# Editing a helical minibinder against an Rrf2 family protein

A methionine near the end of the target's last helix lies in the middle of the site, with a proline-rich tail on one side and a pair of acidic residues on the other. The target is an Rrf2 family protein from Rhodobacterales, and the 92-residue minibinder meets it with two helices.

Target sequence: MERDGEKTRKFDGVDQRFAVATHAMCVLAVRGQAVSSAQFISENISVSAIIIKRVMRPIVLAGYVEAVVGAVGGYRLIRDPEEINLWQLLEAIQGSGPFSKRFGMPQSNCDEGRAIDRVVYDLYSSLDAMIEERLRAVSLASILQSAMSLLPPPE

Starting binder: QKDKKSIRARNNFDIAKFALREVKKEQKKVKAKMAAAKKSGASASETKALEKENEQLESMKEFALSYLEAYGKHHPGEVSDDDEDEVDDLLQ

In silico complex, binder last:
Amino acid sequence: MERDGEKTRKFDGVDQRFAVATHAMCVLAVRGQAVSSAQFISENISVSAIIIKRVMRPIVLAGYVEAVVGAVGGYRLIRDPEEINLWQLLEAIQGSGPFSKRFGMPQSNCDEGRAIDRVVYDLYSSLDAMIEERLRAVSLASILQSAMSLLPPPE
Amino acid sequence: QKDKKSIRARNNFDIAKFALREVKKEQKKVKAKMAAAKKSGASASETKALEKENEQLESMKEFALSYLEAYGKHHPGEVSDDDEDEVDDLLQ
């Protein structure tokens, strides 16, 4: 837990990391050229700085974010937010689709079991393909444009 | 120690800056398309569509600017020199 006396959900799971990554990447996108520390991101999305750093490592390795070292260190987006879609983020975090990640390859030893395994594997592959199509259609820029349209008028 | 209302207001300010960045990029594209359409003798319907797109971008710009102004009024001293420099650049 990051905050004194306040309960925070644990974000160690892979599915939770994708949600954290999406939100953190949106924070970086709105920051433009500014460098954002793990602590700054942590305060903005209420997730511990340790989890932020863990989530950012594969995204940095994938080439979407740069880690800026030094006294004022942190993260900066190095791709146009319009060019980064949610499928790319999921791949950077998990390496594969959510259903393929969960179940893997068929393992049964008998003809009936192998046939069932094949049918289920094909189903999960098709679900992953549908998820890929949907997530590729959502960029960081599109999320932020939608968020802007939901803001109330300023007071 | 930060309250959620103040964090939300800052996030809305940052989103409004993002919107200004996007409007500037899109208006450059629309201006380029309008110039090309003039050279090629584009149809009246194509020219009208580009003008409508630019009007929508101007409306988004005005909405985003209203957010930046409201934040500056309600959160004096929380708009940095870097923030002001960025907004000024986006409005050139």

All structures and outcomes here are computed predictions, and none is measured. Each design is made from the best so far, the incumbent, and compared with it.

## 1. I15L and E22T

The I15L/E22T variant is predicted to bind better and replaces the starting design as incumbent. On binder helix 1, Leu15 keeps the isoleucine's contacts with target Met148 and Leu151 and also reaches Leu144 and Ala147. Glu22 sat near the target's like-charged Asp80 and Glu82, whereas neutral Thr22 packs against target Gln145. Fuller hydrophobic packing and reduced repulsion may both contribute.

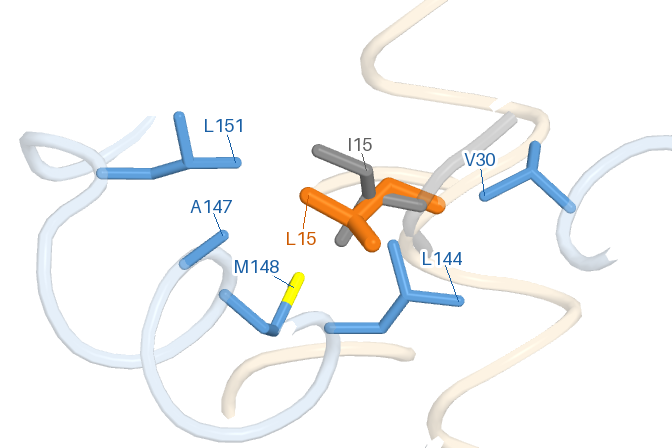
I15L beside target Leu144, Ala147, Met148 and Leu151, with the old side chain gray, the new one orange and target residues blue, as in all close-ups. Each close-up shows one of several predicted models, with close polar atoms joined by dashes; the text goes by what most predictions agree on, which may be fewer bonds.

## 2. L15R and F63E

Against the incumbent, L15R with F63E likely loses heavily on predicted binding and is discarded. No reliable pose emerges. Binder Leu15 and Phe63, the latter on helix 2, both lay against target Met148 and Leu151, and charged side chains are probably costly to bury on this nonpolar surface.

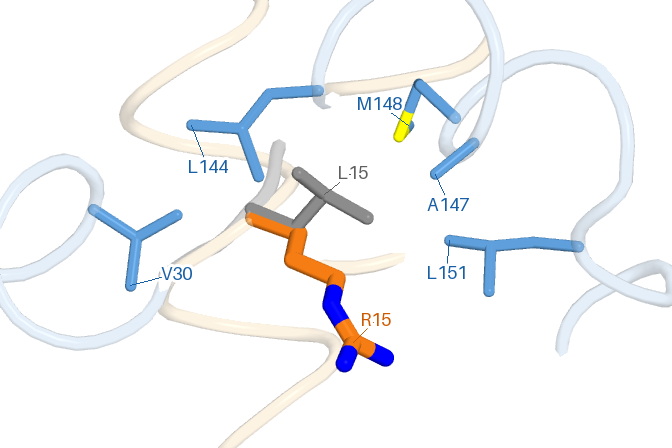
L15R with target Val30, Leu144, Ala147, Met148 and Leu151.

## 3. N12L and F18V

Under N12L and F18V, the modelled interface becomes far weaker, so the incumbent stays. The binder cannot be placed with confidence. Its Asn12 rested on target Leu151, while Phe18 spanned target Val30, Pro81, Ala141 and Leu144. Valine may be too small for that pocket, although the two edits are not separated.

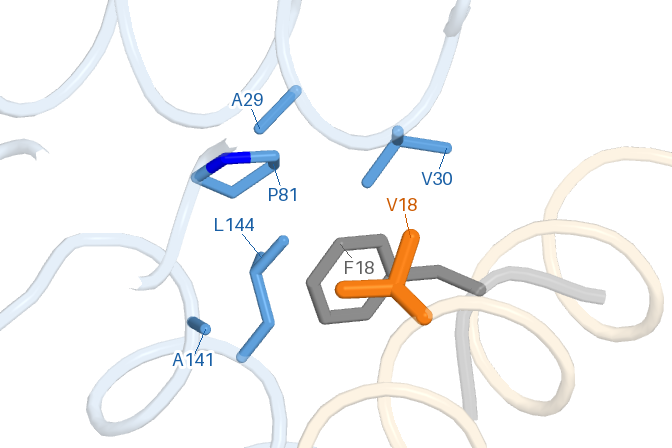
F18V among target Ala29, Val30, Pro81, Ala141 and Leu144.

## 4. F18I and S66K

Once F18I and S66K are introduced, the binder is expected to hold the target far more loosely, and the pair is rejected. The pose is again uncertain. Isoleucine is hydrophobic but lacks the reach and flat face of binder Phe18. Lys66 also puts a long, charged chain where serine touched target Pro154, so either edit could be responsible.

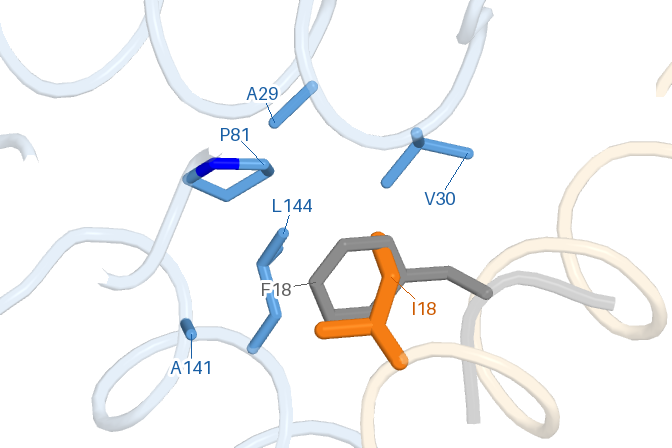
F18I among target Ala29, Val30, Pro81, Ala141 and Leu144.

## 5. N11S, N12V and A19W

The N11S/N12V/A19W variant is predicted to associate less readily than the incumbent and is set aside. Binder Ser11 preserves the hydrogen bond to target Asn44, but Val12 only grazes target Leu151. Trp19 adds target Gln145 to the alanine's contact with Met148, while binder Thr22 loses Gln145 and Met60 loses Met148. The bulky indole may be displacing its neighbours.

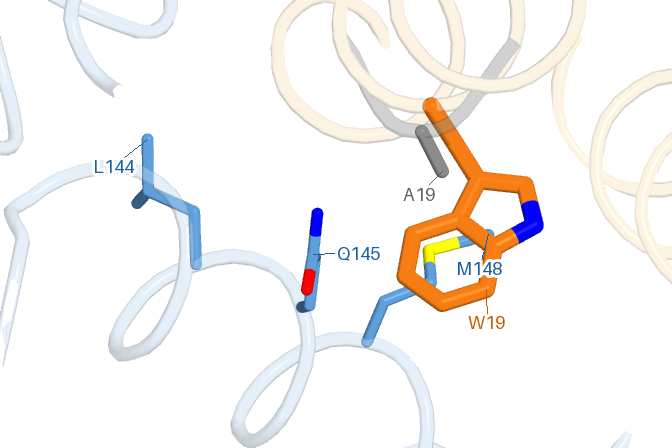
A19W beside target Leu144, Gln145 and Met148.

## 6. E26R, F63Y and A64H

On this prediction, E26R, F63Y and A64H together would make binding far weaker, and none is retained. Arg26 should relieve repulsion from target Glu82, yet no dependable pose results. The hydroxyl of binder Tyr63 could crowd the target's tail, or His64 could be too large where alanine just brushed target Met148. Without a pose, the cause stays open.

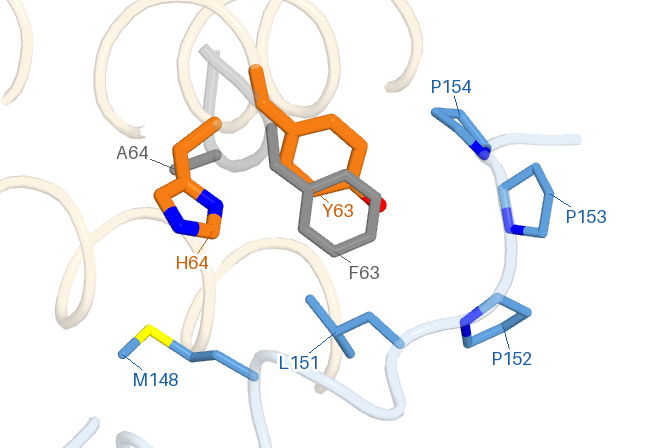
F63Y and A64H near target Met148 and the stretch from Leu151 to Pro154.

## 7. D14Q and S66L

The D14Q/S66L variant is dropped because it is predicted to bind worse. Binder Gln14 packs on target Val30 as the aspartate did, and Leu66 meets target Pro154 as the serine did. Elsewhere, binder Met60 loses target Met148. The larger side chains gain no new partners, but the contacts do not clearly explain the decline.

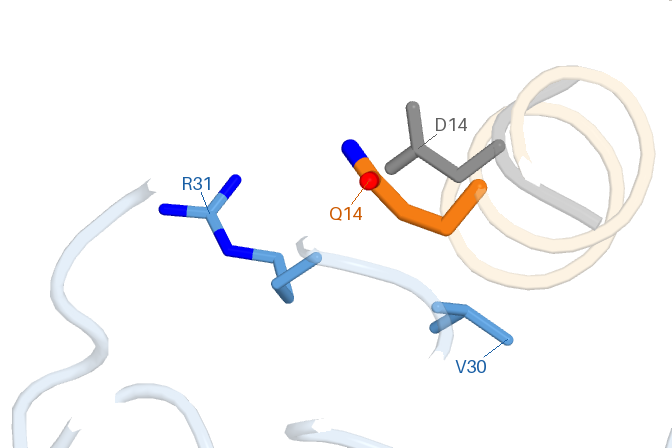
D14Q beside target Val30 and Arg31.

## 8. F63H

Against the incumbent, F63H likely wins on predicted binding and is carried forward. Binder Phe63 packed along target Met148, Leu151, Pro152 and Pro153. Histidine keeps the Met148 packing and hydrogen-bonds to the backbone of Met148 and Leu151. A compact polar ring appears to suit the end of this target helix, where backbone groups are exposed. The gain comes despite binder Arg21 losing its bonds to the backbone of target Ala29 and Val30, and binder Lys29 its salt bridge to target Glu82.

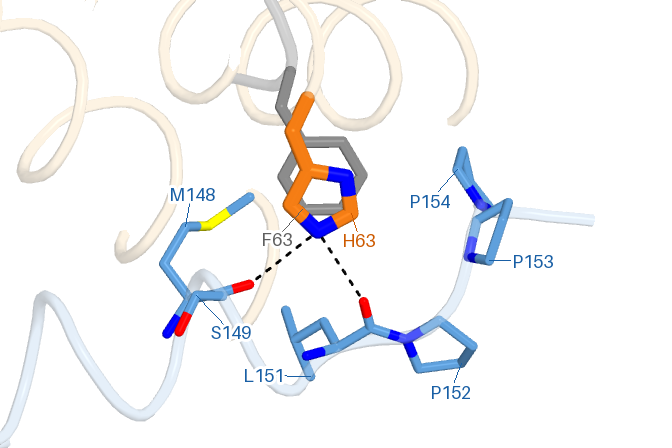
F63H with target Met148, Ser149, Leu151 and Pro152 to Pro154.

## 9. K25Q

Under K25Q, the modelled interface becomes neither appreciably stronger nor weaker, and the incumbent keeps its lysine. Binder Lys25 forms salt bridges with target Asp80 and Glu82, whereas glutamine scarcely reaches Glu82. These bridges seem to add little, perhaps because water competes for the charges.

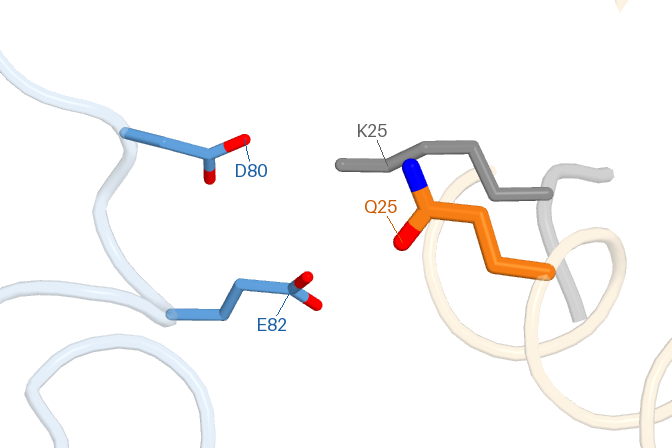
K25Q beside target Asp80 and Glu82.

## 10. A16W and F18L

With A16W and F18L in place, the binder is expected to hold the target far more loosely, so neither is adopted. No trustworthy pose is found. Binder Ala16 sat against target Met148, where tryptophan may not fit. Leu18 removes the aromatic ring from target Pro81, Ala141 and Leu144, which could also account for the loss.

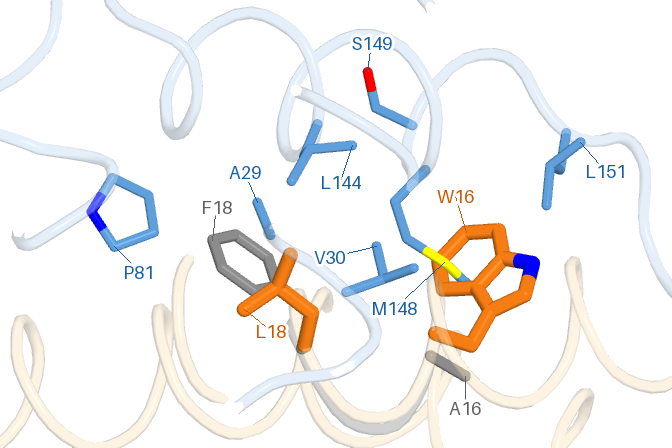
F18L and A16W, laid onto the earlier design's pose, with target Ala29, Val30, Pro81, Leu144, Met148 and Leu151.

## 11. N12M and Y67M

The N12M/Y67M variant is predicted to associate far less readily than the incumbent and is discarded. Binder Met12 makes only glancing contact with target Leu151. Met67 retains target Met148 and Leu151 but gives up the tyrosine's packing on Pro152 and Pro154 and its hydrogen bond to the Pro152 backbone. Binder Ala16 and Met60 also lose Met148. A weakened hold on the tail is a plausible cause, since prolines pack well against aromatic rings.

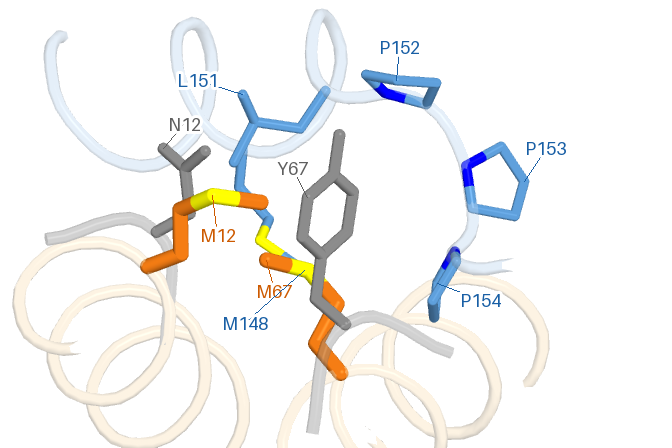
Y67M and N12M with target Met148, Leu151 and Pro152 to Pro154.

## 12. N11R and Y67W

On this prediction, N11R with Y67W would make binding stronger, and the variant becomes the incumbent. Binder Arg11 hydrogen-bonds to the backbone of target Asn44, a residue that Asn11 also bonded to, and binder Ile7 now packs there. Trp67 keeps contact with target Met148, Leu151 and Pro154 and preserves the bond to the Pro152 backbone. Like tyrosine, it combines a ring with a hydrogen-bond donor. Neither edit can be credited alone.

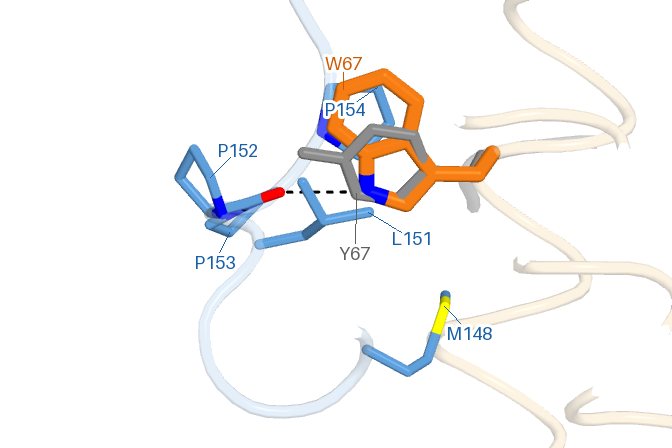
Y67W against target Met148, Leu151 and Pro152 to Pro154.

## 13. V23S, E26Q and A64S

The V23S/E26Q/A64S variant is kept, as it is predicted to bind better. Binder Val23 had no stable target contact, while Ser23 hydrogen-bonds to target Gln145. Gln26 replaces repulsion from target Glu82 with hydrogen bonds to Glu82 and Gln145. Ser64, like the alanine, hardly meets target Met148. The new polar network offers the likeliest explanation, though the edits are only tested together.

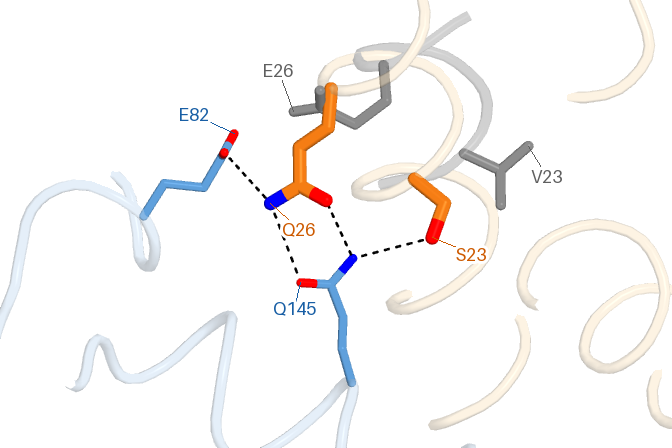
E26Q and V23S beside target Glu82 and Gln145.

## 14. M60K

Against the incumbent, M60K likely loses on predicted binding and is rejected. Met60, on binder helix 2, packs against target Gln145, Met148 and Ser149. Lysine leaves Met148 and only skims the other two, while binder Thr22 and Gln26 lose their contacts with target Glu82. A charged tip seems poorly suited to covering the target's methionine.

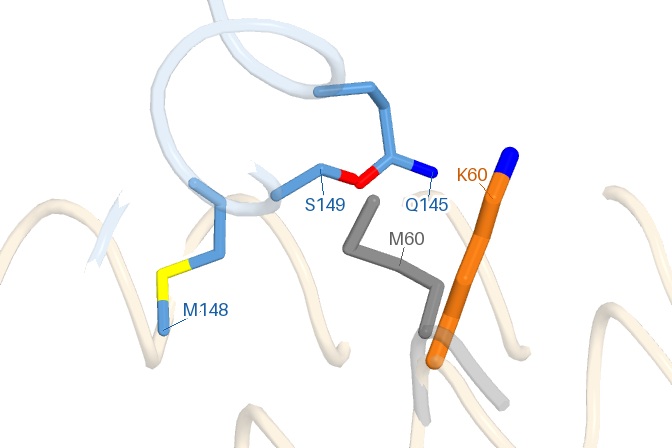
M60K beside target Gln145, Met148 and Ser149.

## 15. N12M and F18D

Under N12M and F18D, the modelled interface becomes far weaker, and the incumbent stands. Binder Met12 packs on target Leu151 as asparagine did. Asp18 touches only target Val30, abandoning the phenylalanine's contacts with Ala29, Pro81, Ala141 and Leu144. The emptied hydrophobic pocket is the more probable cause, consistent with the other designs lacking Phe18.

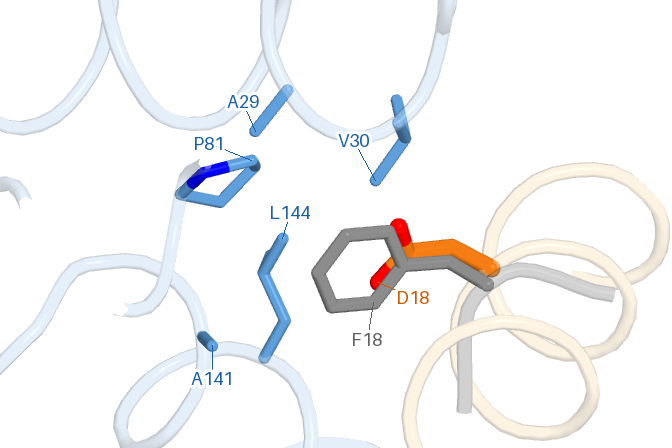
F18D among target Ala29, Val30, Pro81, Ala141 and Leu144.

## 16. M60L

Once M60L is made, the binder is expected to hold the target about as before, so methionine stays. Binder Leu60 keeps target Gln145 and Met148 but not Ser149. The hydrogen bond to Gln145 from binder Ser23 gives way to one from Thr22. Set beside the lysine result, this suggests that nonpolar cover of Met148 matters more than the exact side chain.

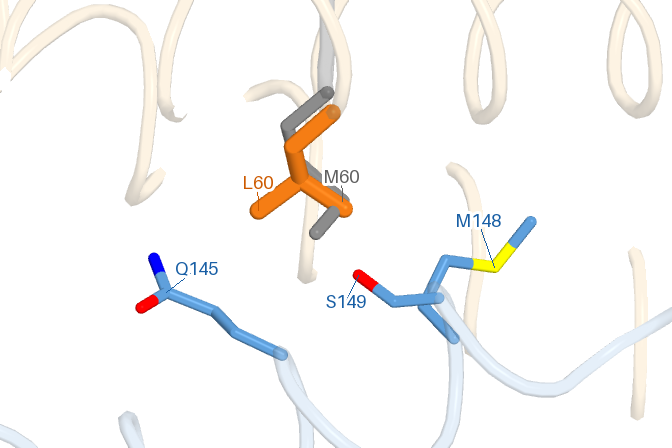
M60L beside target Gln145, Met148 and Ser149.

## 17. R11D and K25D

The R11D/K25D variant is predicted to associate less readily than the incumbent and is not kept. Binder Arg11 packed against and hydrogen-bonded to target Asn44, which the short aspartate hardly reaches. Asp25 forfeits the salt bridges to target Asp80 and Glu82. Because K25Q lost those bridges at little cost, the decline more likely reflects the lost Asn44 contact, a negative charge near the acidic pair, or both.

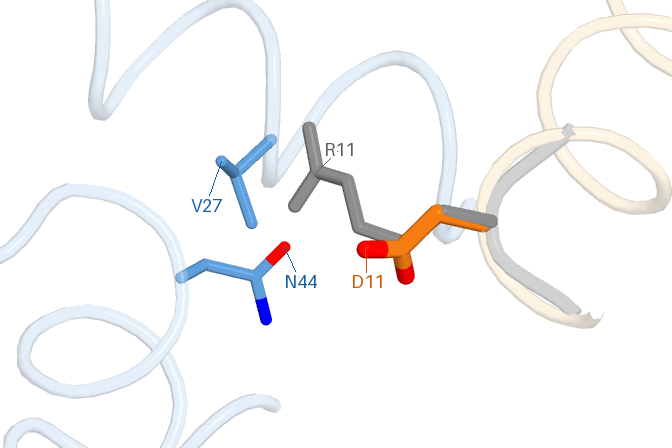
R11D near target Val27 and Asn44.

## What the target wants from a binder

The best design is design 13, carrying N11R, I15L, E22T, V23S, E26Q, F63H, A64S and Y67W. It is predicted to bind far better than the start, with a confidently modelled interface.

Final binder: QKDKKSIRARRNFDLAKFALRTSKKQQKKVKAKMAAAKKSGASASETKALEKENEQLESMKEHSLSWLEAYGKHHPGEVSDDDEDEVDDLLQ

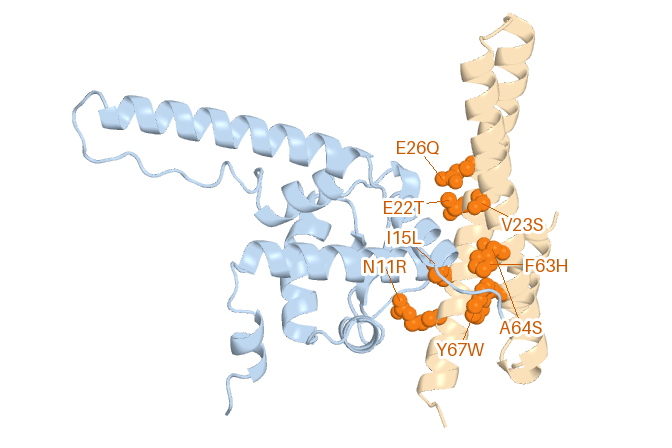
The final complex, with the target pale blue, the binder pale orange and side chains that differ from the start as orange spheres.

The predictions favor nonpolar cover around target Met148, supplied by binder Leu15, small residues at 16 and 19, and methionine or leucine at 60. They also favor Phe18 in the pocket by target Pro81, Ala141 and Leu144. Every design replacing it fares far worse, although each carries a second edit.

Along the target's tail, the preference is for rings that also hydrogen-bond to backbone: histidine at binder position 63 and tryptophan or tyrosine at 67. Near target Glu82 and Gln145, neutral polar residues are favored at binder positions 22, 23 and 26. Arg11 suits target Asn44, while position 25 accepts lysine or glutamine.

The predictions argue against charges on the Met148 surface, acidic residues facing target Asp80 and Glu82, bulky side chains at binder positions 16 and 19, and removal of the rings at 18 and 67.